# Fitting a helical minibinder to a Bacteroidales secreted protein

A surface that mixes charged side chains with exposed aromatic rings poses a chemical problem: a binder has to cover the rings while offering partners to the polar groups it takes out of water. The target here, a secreted protein from Bacteroidales, presents such a site to a 66-residue minibinder. All structures and binding outcomes below are computed predictions, not measurements.

Target sequence: MKQLILSLLLAVCTVCNAQTNHMKFKGIPIEGTLDSFVQKLKSKGFTYLGQQDGMALLKGEFAATKGCTVGVARFSDRDQVNLVAVIFPEEESWSGITKSYYTLKDMLTEKYGTPECIEEFSDRTPSDDFLKFHALLREECHYVSEFSCENGKIQLTMKKQDYNSAAVILRYIDKANADETRKKVMDDL

Starting binder: MKEEKTEEFLEELLESLLLDLIDAYKSGKNGGSSDKSIIKAFLKIFKKYLKKFDKFYKKYLEEEEK

In silico complex, binder last:
């Protein structure tokens, strides 16, 4: 009885060790087909907005914030989910977007530890918040925090969305998917 | 002191405005936007900067009264 149970447990452990671990978004592993991932997000209360060029967009609540847009992208050469991004509600001021950015950075730091980060302007730092925001809109402001996780990385950034607005973007970068892309490139060299 | 800070800020604000207009034009052309859409973006940029100038002018008048 004990030896049979131990043998079954060893067989299960061997199978589990052969499986690739993926980063999870809302408890959903970042793998599988785009449509399958979208259906799982819909079951968690997200509203499907459409799909174009291998990216699906959904709208819903994320991190206690309503009105987030979730982007799910597949690889260009196959129907396999590669990456997930969350676009937080748009902000039209430096104070608005930095409040959003640092609120999320603080929570992510508590969960994952101190990030590697860059917080700089391409030229000199503008003297005024209005000018800082417009530098951001011209893509002359670079705020990035990168958190290391067991199965990948989480990137927090601020990015222009429109001529007058920017948003905080959170990217889930799955290690297994990134390693697969790297292996394909290395095999060709 | 006050004049130098004001002059530097006004120059910085003017430069930022010109850069925003140039960026909006280039981004619009590269993205295939219509001329109407680009002109609309210009008008919204001008509106934002006029509001900023107005706020700065009001703050300047308050400082002068002290």
């Amino acid at each position: 009885m004990k030896q049979l149970i131990l043998s079954l447990l060893l067989a299960v452990c061997t199978v589990c060790n052969a499986q690739t671990n993926h980063m999870k978004f809302k408890g959903i592993p970042i793998e599988g087909t785009l449509d399958s991932f979208v259906q799982k997000l819909k079951s968690k209360g997200f509203t499907y907005l459409g799909q174009q060029d291998g990216m699906a967009l959904l709208k819903g609540e994320f991190a206690a914030t309503k009105g987030c847009t979730v982007g799910v992208a597949r690889f260009s050469d196959r129907d396999q989910v590669n990456l997930v991004a969350v676009i937080f509600p748009e902000e039209e001021s430096w104070s608005g977007i930095t409040k959003s950015y640092y609120t999320l950075k603080d929570m992510l730091t508590e969960k994952y530890g101190t990030p590697e980060c860059i917080e700089e302007f391409s030229d000199r730092t503008p003297s005024d918040d209005f000018l800082k925001f417009h530098a951001l809109l011209r893509e002359e402001c670079h705020y990035v925090s990168e958190f290391s996780c067991e199965n990948g990385k989480i990137q927090l950034t601020m990015k222009k969305q429109d001529y007058n607005s920017a948003a905080v973007i959170l990217r889930y970068i799955d290690k297994a998917n990134a390693d697969e892309t790297r292996k394909k490139v290395m095999d060709d060299l | 002191m006050k004049e130098e800070k004001t002059e530097e800020f006004l120059e910085e604000l003017l430069e930022s405005l010109l850069l925003d207009l140039i960026d909006a034009y280039k981004s619009g052309k590269n993205g295939g936007s219509s001329d109407k859409s680009i002109i609309k973006a210009f008008l919204k940029i001008f509106k934002k900067y006029l509001k900023k100038f107005d706020k700065f002018y009001k703050k300047y008048l308050e400082e002068e009264e002290k």

Residues numbered above 66 belong to the target, and all others named here belong to the binder. Each variant is compared with its parent, the best design so far.

## The helical binding face

Q: What is the likely effect of L13N/L19Y?

A: Likely a loss in binding. On the binder's first helix, L13 rests against target F130 and L19 against R138. The variant has no reliable bound arrangement. Polar asparagine may suit the F130 ring poorly, or tyrosine may be too bulky, but the effects cannot be separated. The starting design remains the parent.

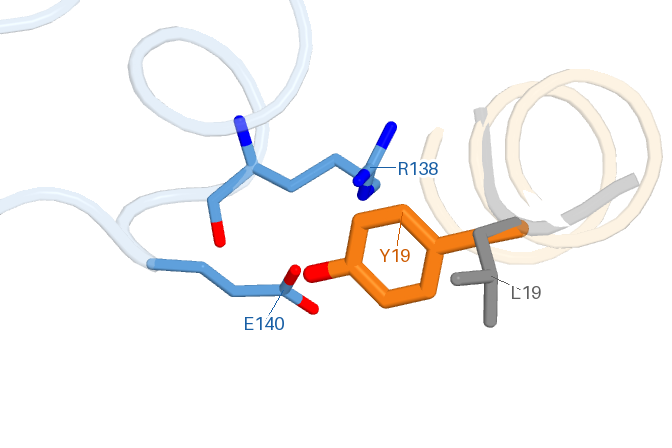
L19Y is overlaid on the parent's pose, with the old side chain gray, the new one orange and target R138 and E140 blue. Only one of the repeated predictions is pictured each time, with dashes for its possible hydrogen bonds; the text counts only contacts that most of the models share.

Q: After L19I/A41F, how well does this binder bind?

A: Probably less well than before. The parent's L19 touches R138, while A41 on the second helix touches Y163. The variant cannot be placed with confidence. Isoleucine's branching near the backbone is less favorable in a helix, and phenylalanine may crowd Y163, so either could contribute.

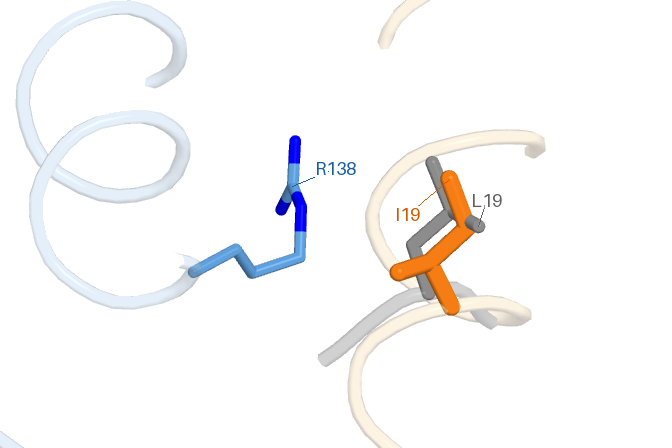
L19I is shown beside target R138.

Q: Does I45W give a binder at least as good as the parent?

A: No, it is predicted to fall short. I45, on the second helix, makes no consistent target contact, and the variant's placement is uncertain, so contacts do not explain the loss. The large indole may disturb nearby packing.

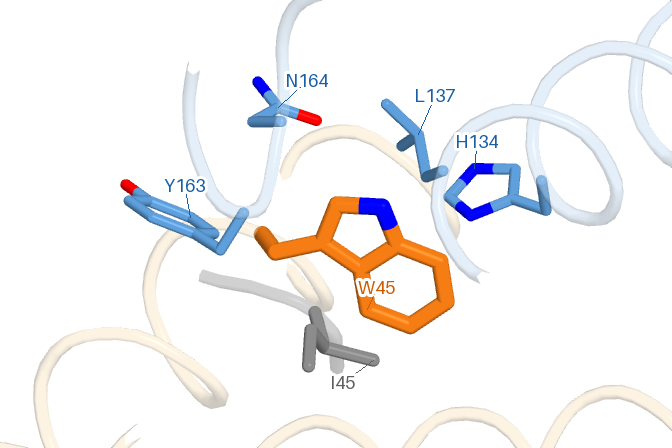
I45W is overlaid on the parent's pose near target H134, L137, Y163 and N164.

## Around target S127, D128 and R138

Q: What is the binding outcome of K52H?

A: A predicted improvement. K52, on the second helix, forms a salt bridge with D128 and leans on F130. Histidine keeps both partners, now reaching D128 through a hydrogen bond, while binder F9 loses its packing against D128. A compact polar ring may suit a spot between an acid and an aromatic group better than a flexible chain does. K52H is carried forward.

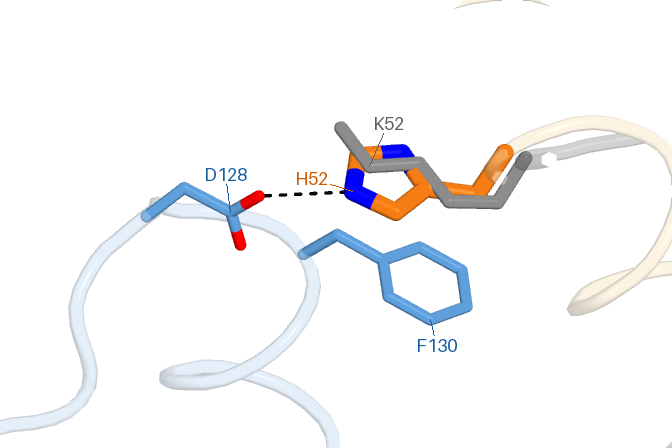
K52H is shown with target D128 and F130.

Q: How would E12A/L19F change the binder's engagement with the target?

A: It greatly weakens predicted engagement. E12, on the first helix, hydrogen-bonds to the backbone and side chain of S127 and lies against L131, while L19 meets R138. No dependable complex emerges for the variant. Alanine cannot supply those hydrogen bonds, a plausible cause, though the ring at 19 may share the blame.

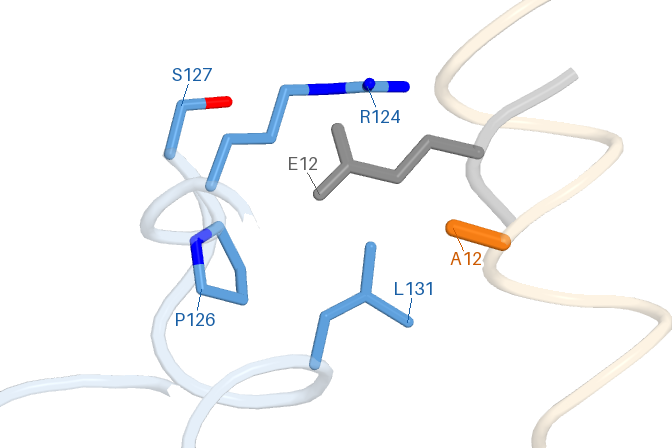
E12A is shown with target R124, P126, S127 and L131.

Q: Does D20S/D23F bring about stronger binding than the parent's?

A: Yes, stronger binding is predicted. These first-helix aspartates form salt bridges, D20 with R138 and D23 with K160, and D20 also touches and hydrogen-bonds to H134. In the variant, S20 hydrogen-bonds to R138 and rests against it, while F23 spreads across R138, E139 and K160. Binder F9 loses its contact with L131.

Long charged side chains have hydrocarbon stems, and covering these with a ring may be worth more than exposed salt bridges. The gain belongs to the pair, and both substitutions are kept.

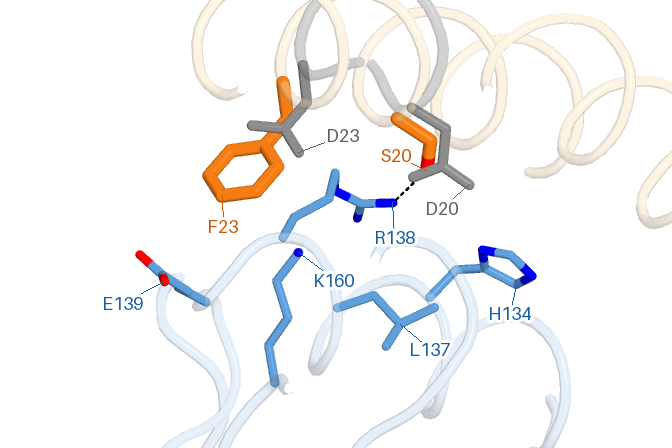
D20S/D23F is shown with target H134, L137, R138, E139 and K160.

Q: What is the likely effect of F9Y/S33D?

A: Likely a gain in binding. On the first helix, F9 only grazes D128, whereas Y9 lies against S127, D128 and L131 and hydrogen-bonds to D128. In the binder's loop, S33 has no lasting partner, but D33 touches Y163 and hydrogen-bonds to it. Binder K44 also gains a salt bridge with E92.

Each substitution pairs a tyrosine with a carboxylate, a good donor and acceptor match, so either or both may help. This variant becomes the parent.

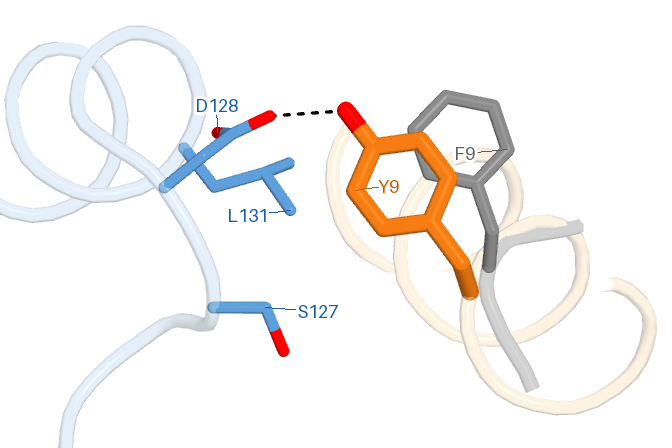
F9Y is shown with target S127, D128 and L131.

## The second helix opposite target E92 and N164

Q: After K48I, how well does this binder bind?

A: Probably far less well. K48 forms a salt bridge with E92, lies along N164 and hydrogen-bonds to its backbone. With isoleucine, the binder finds no convincing placement. This single substitution suggests that the position needs lysine's charge, reach or hydrogen bonding, all of which isoleucine lacks.

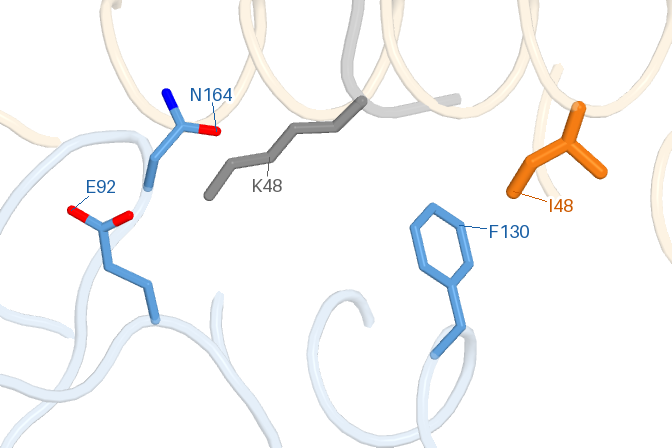
K48I is overlaid on the parent's pose near target E92, F130 and N164.

Q: Does K47Q/K48I at least match the parent?

A: No, it is expected to fall far short. K47 has no regular target partner, and the variant's bound geometry is unresolved. Removing K48's links to E92 and N164 is probably explanation enough, and the neighboring glutamine brings no rescue.

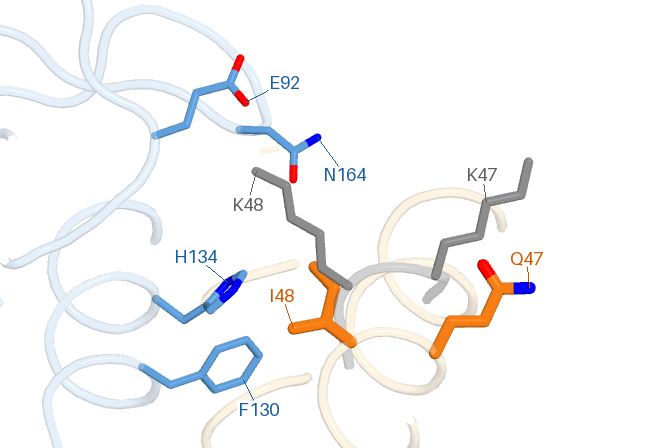
K47Q/K48I is overlaid on the parent's pose near target E92, F130, H134 and N164.

Q: What is the binding outcome of I39A/K48I?

A: A large predicted reduction. The binder settles into a different pose, in which I48 has no steady contact to replace lysine's with E92 and N164. Position 39, earlier in the same helix, has no consistent target partner as either isoleucine or alanine. The shift fits the idea that K48 helps orient the binder, though I39A may also play a part.

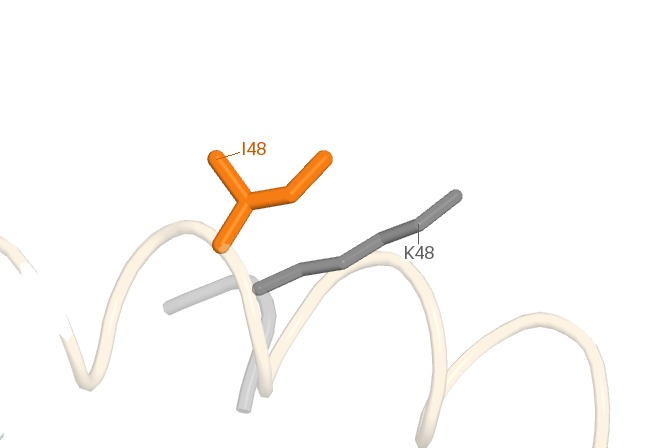
K48I is shown with the parent laid onto the variant's pose, with no target residue near enough to draw.

Q: How would L18R/K48I change engagement with the target?

A: It sharply weakens modelled engagement. L18, on the first helix, does not steadily touch the target, and the variant has no trustworthy pose. Arginine restores the binder's net charge, so the result suggests that a positive charge elsewhere cannot simply replace the one facing E92.

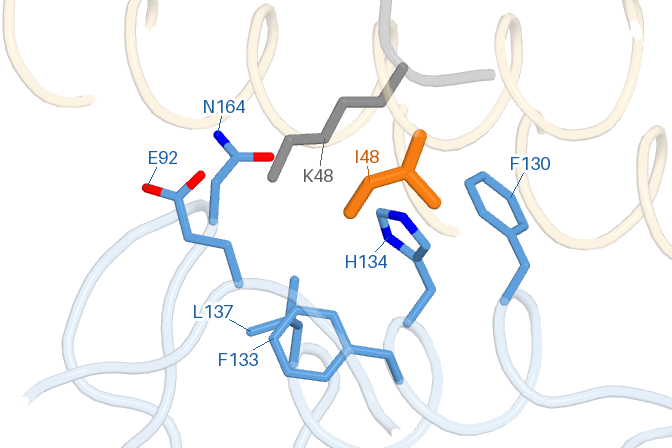
K48I is overlaid on the parent's pose near target E92, F130, F133, H134, L137 and N164.

## Around target F130

Q: Does L13K bring about stronger binding than the parent's?

A: No, predicted binding weakens greatly. In this parent, L13 nestles against F130 and L131, and the lysine variant cannot be positioned reliably. Burying a charge against these nonpolar groups is probably costly. The loss with L13N/L19Y is consistent with the same preference for a hydrophobic residue.

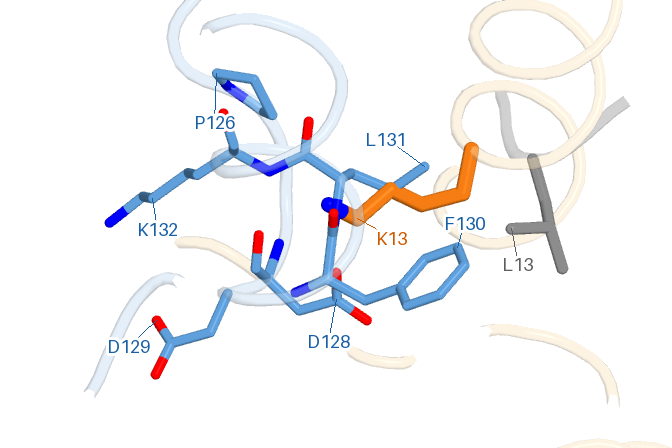
L13K is overlaid on the parent's pose near target P126, D128, D129, F130, L131 and K132.

Q: What is the likely effect of E12L/H52W?

A: Likely a large loss in binding. The parent's E12 hydrogen-bonds to S127 and touches L131, while H52 now simply rests on F130. The variant's contacts are uncertain. Leucine, like alanine earlier, cannot make glutamate's hydrogen bonds, and tryptophan may be too large beside F130. Neither explanation is tested alone.

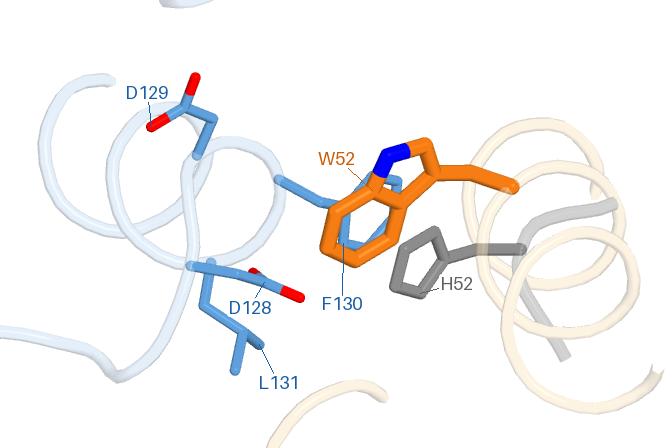
H52W is overlaid on the parent's pose near target D128, D129, F130 and L131.

Q: After A41V/H52R, how well does this binder bind?

A: Probably much less well. A41 contacts Y163 and H52 contacts F130 in the parent, but the variant yields no clear binding mode. Valine, like the earlier phenylalanine, adds bulk where there may be little room. Arginine returns a long cation to a position where histidine outperforms lysine in the predictions. Either could be responsible.

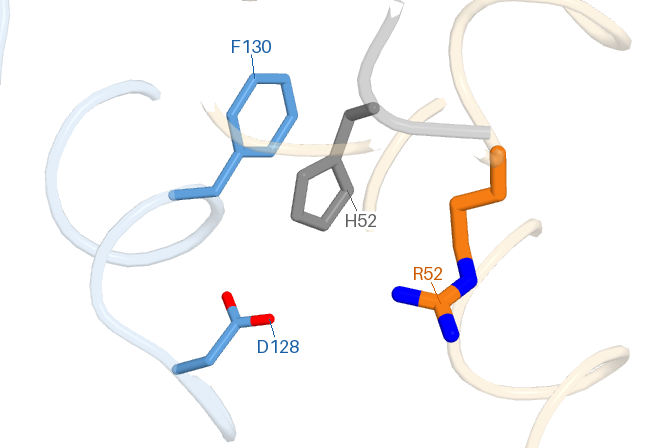
H52R is shown with target D128 and F130.

## Target H134, R138 and Y163

Q: Is F23M/D33S at least as good as the parent?

A: No, its predicted binding falls far short. F23 spans L137, R138, E139 and K160, whereas M23 reaches only R138. Serine at 33 gives up the hydrogen bond and packing with Y163. Binder K44 also loses E92 and N164, although K48 gains a hydrogen bond to the E92 backbone. Losing the broad ring, the loop's hold or both could account for the drop.

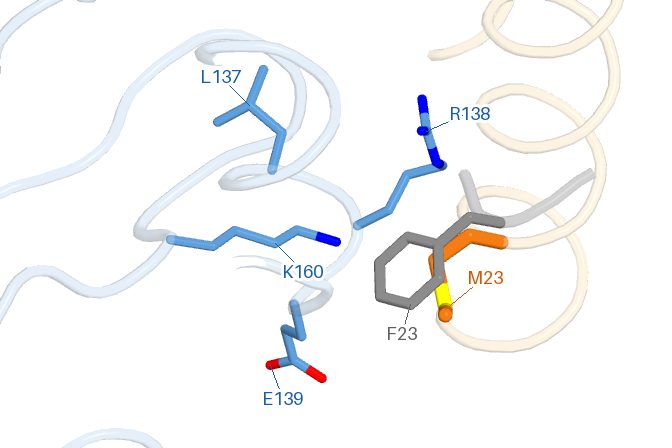
F23M is shown with target L137, R138, E139 and K160.

Q: What is the binding outcome of Y49E?

A: A steep reduction in computed binding. Y49, on the second helix, sits against the rings of F130 and H134, and the glutamate variant has no well-defined placement. Trading an aromatic surface for a carboxylate probably removes useful packing and adds a charge that is costly to take out of water.

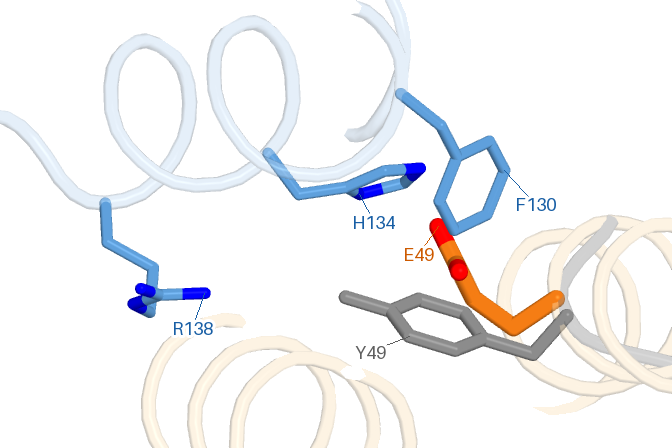
Y49E is overlaid on the parent's pose near target F130, H134 and R138.

Q: How would S20D/I22E change engagement with the target?

A: It weakens predicted engagement. S20 hydrogen-bonds to R138, while D20 regains the R138 salt bridge and the H134 hydrogen bond and touches both residues. Nearby position 22 has no stable target contact before or after. Elsewhere, binder A24 and D33 both lose their hold on Y163.

Richer contacts at one position can thus accompany a poorer interface overall. Aspartate may shift the binder, or glutamate at 22 may disturb its internal packing. The parent is retained.

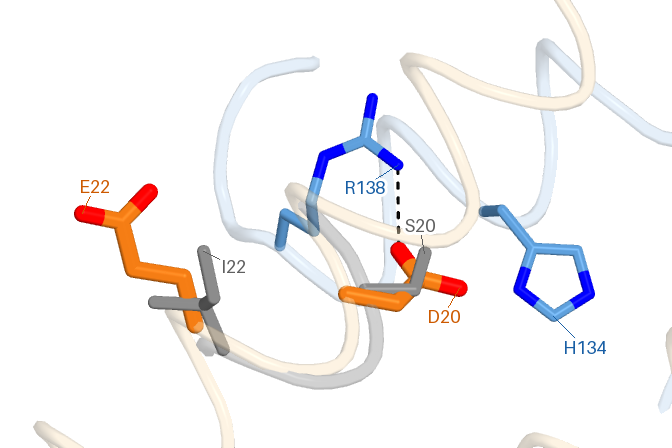
S20D/I22E is shown with target H134 and R138.

## The whole interface

The best design carries F9Y/D20S/D23F/S33D/K52H. It is predicted to bind far better than the starting binder, and its interface is modelled with confidence.

Final binder: MKEEKTEEYLEELLESLLLSLIFAYKSGKNGGDSDKSIIKAFLKIFKKYLKHFDKFYKKYLEEEEK

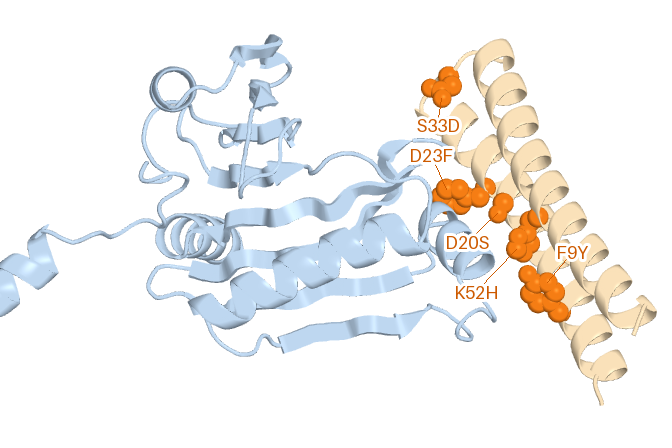
The final complex is shown with the target pale blue, the binder pale orange and the side chains that differ from the start as orange spheres.

Around target F130, L131 and H134, the predictions favor hydrophobic or ring-bearing side chains: L13, Y49 and H52. Opposite E92 and N164 they favor a long, positive hydrogen-bond donor, K48, with K44 alongside. Single substitutions support the choices at 13, 48, 49 and 52.

The other preferences rest on paired substitutions and are less certain. The predictions favor hydrogen-bonding Y9 and E12 near S127 and D128, small polar S20 and broad aromatic F23 around R138, and acidic D33 beside Y163. They also favor retaining leucine at 19 and a small residue at 41.

They disfavor lysine at 13, glutamate at 49, isoleucine at 48 and the bulk of tryptophan at 45. Salt bridges need judging one site at a time: the favored design keeps those to E92, but meets D128, R138 and K160 through hydrogen bonds or packing.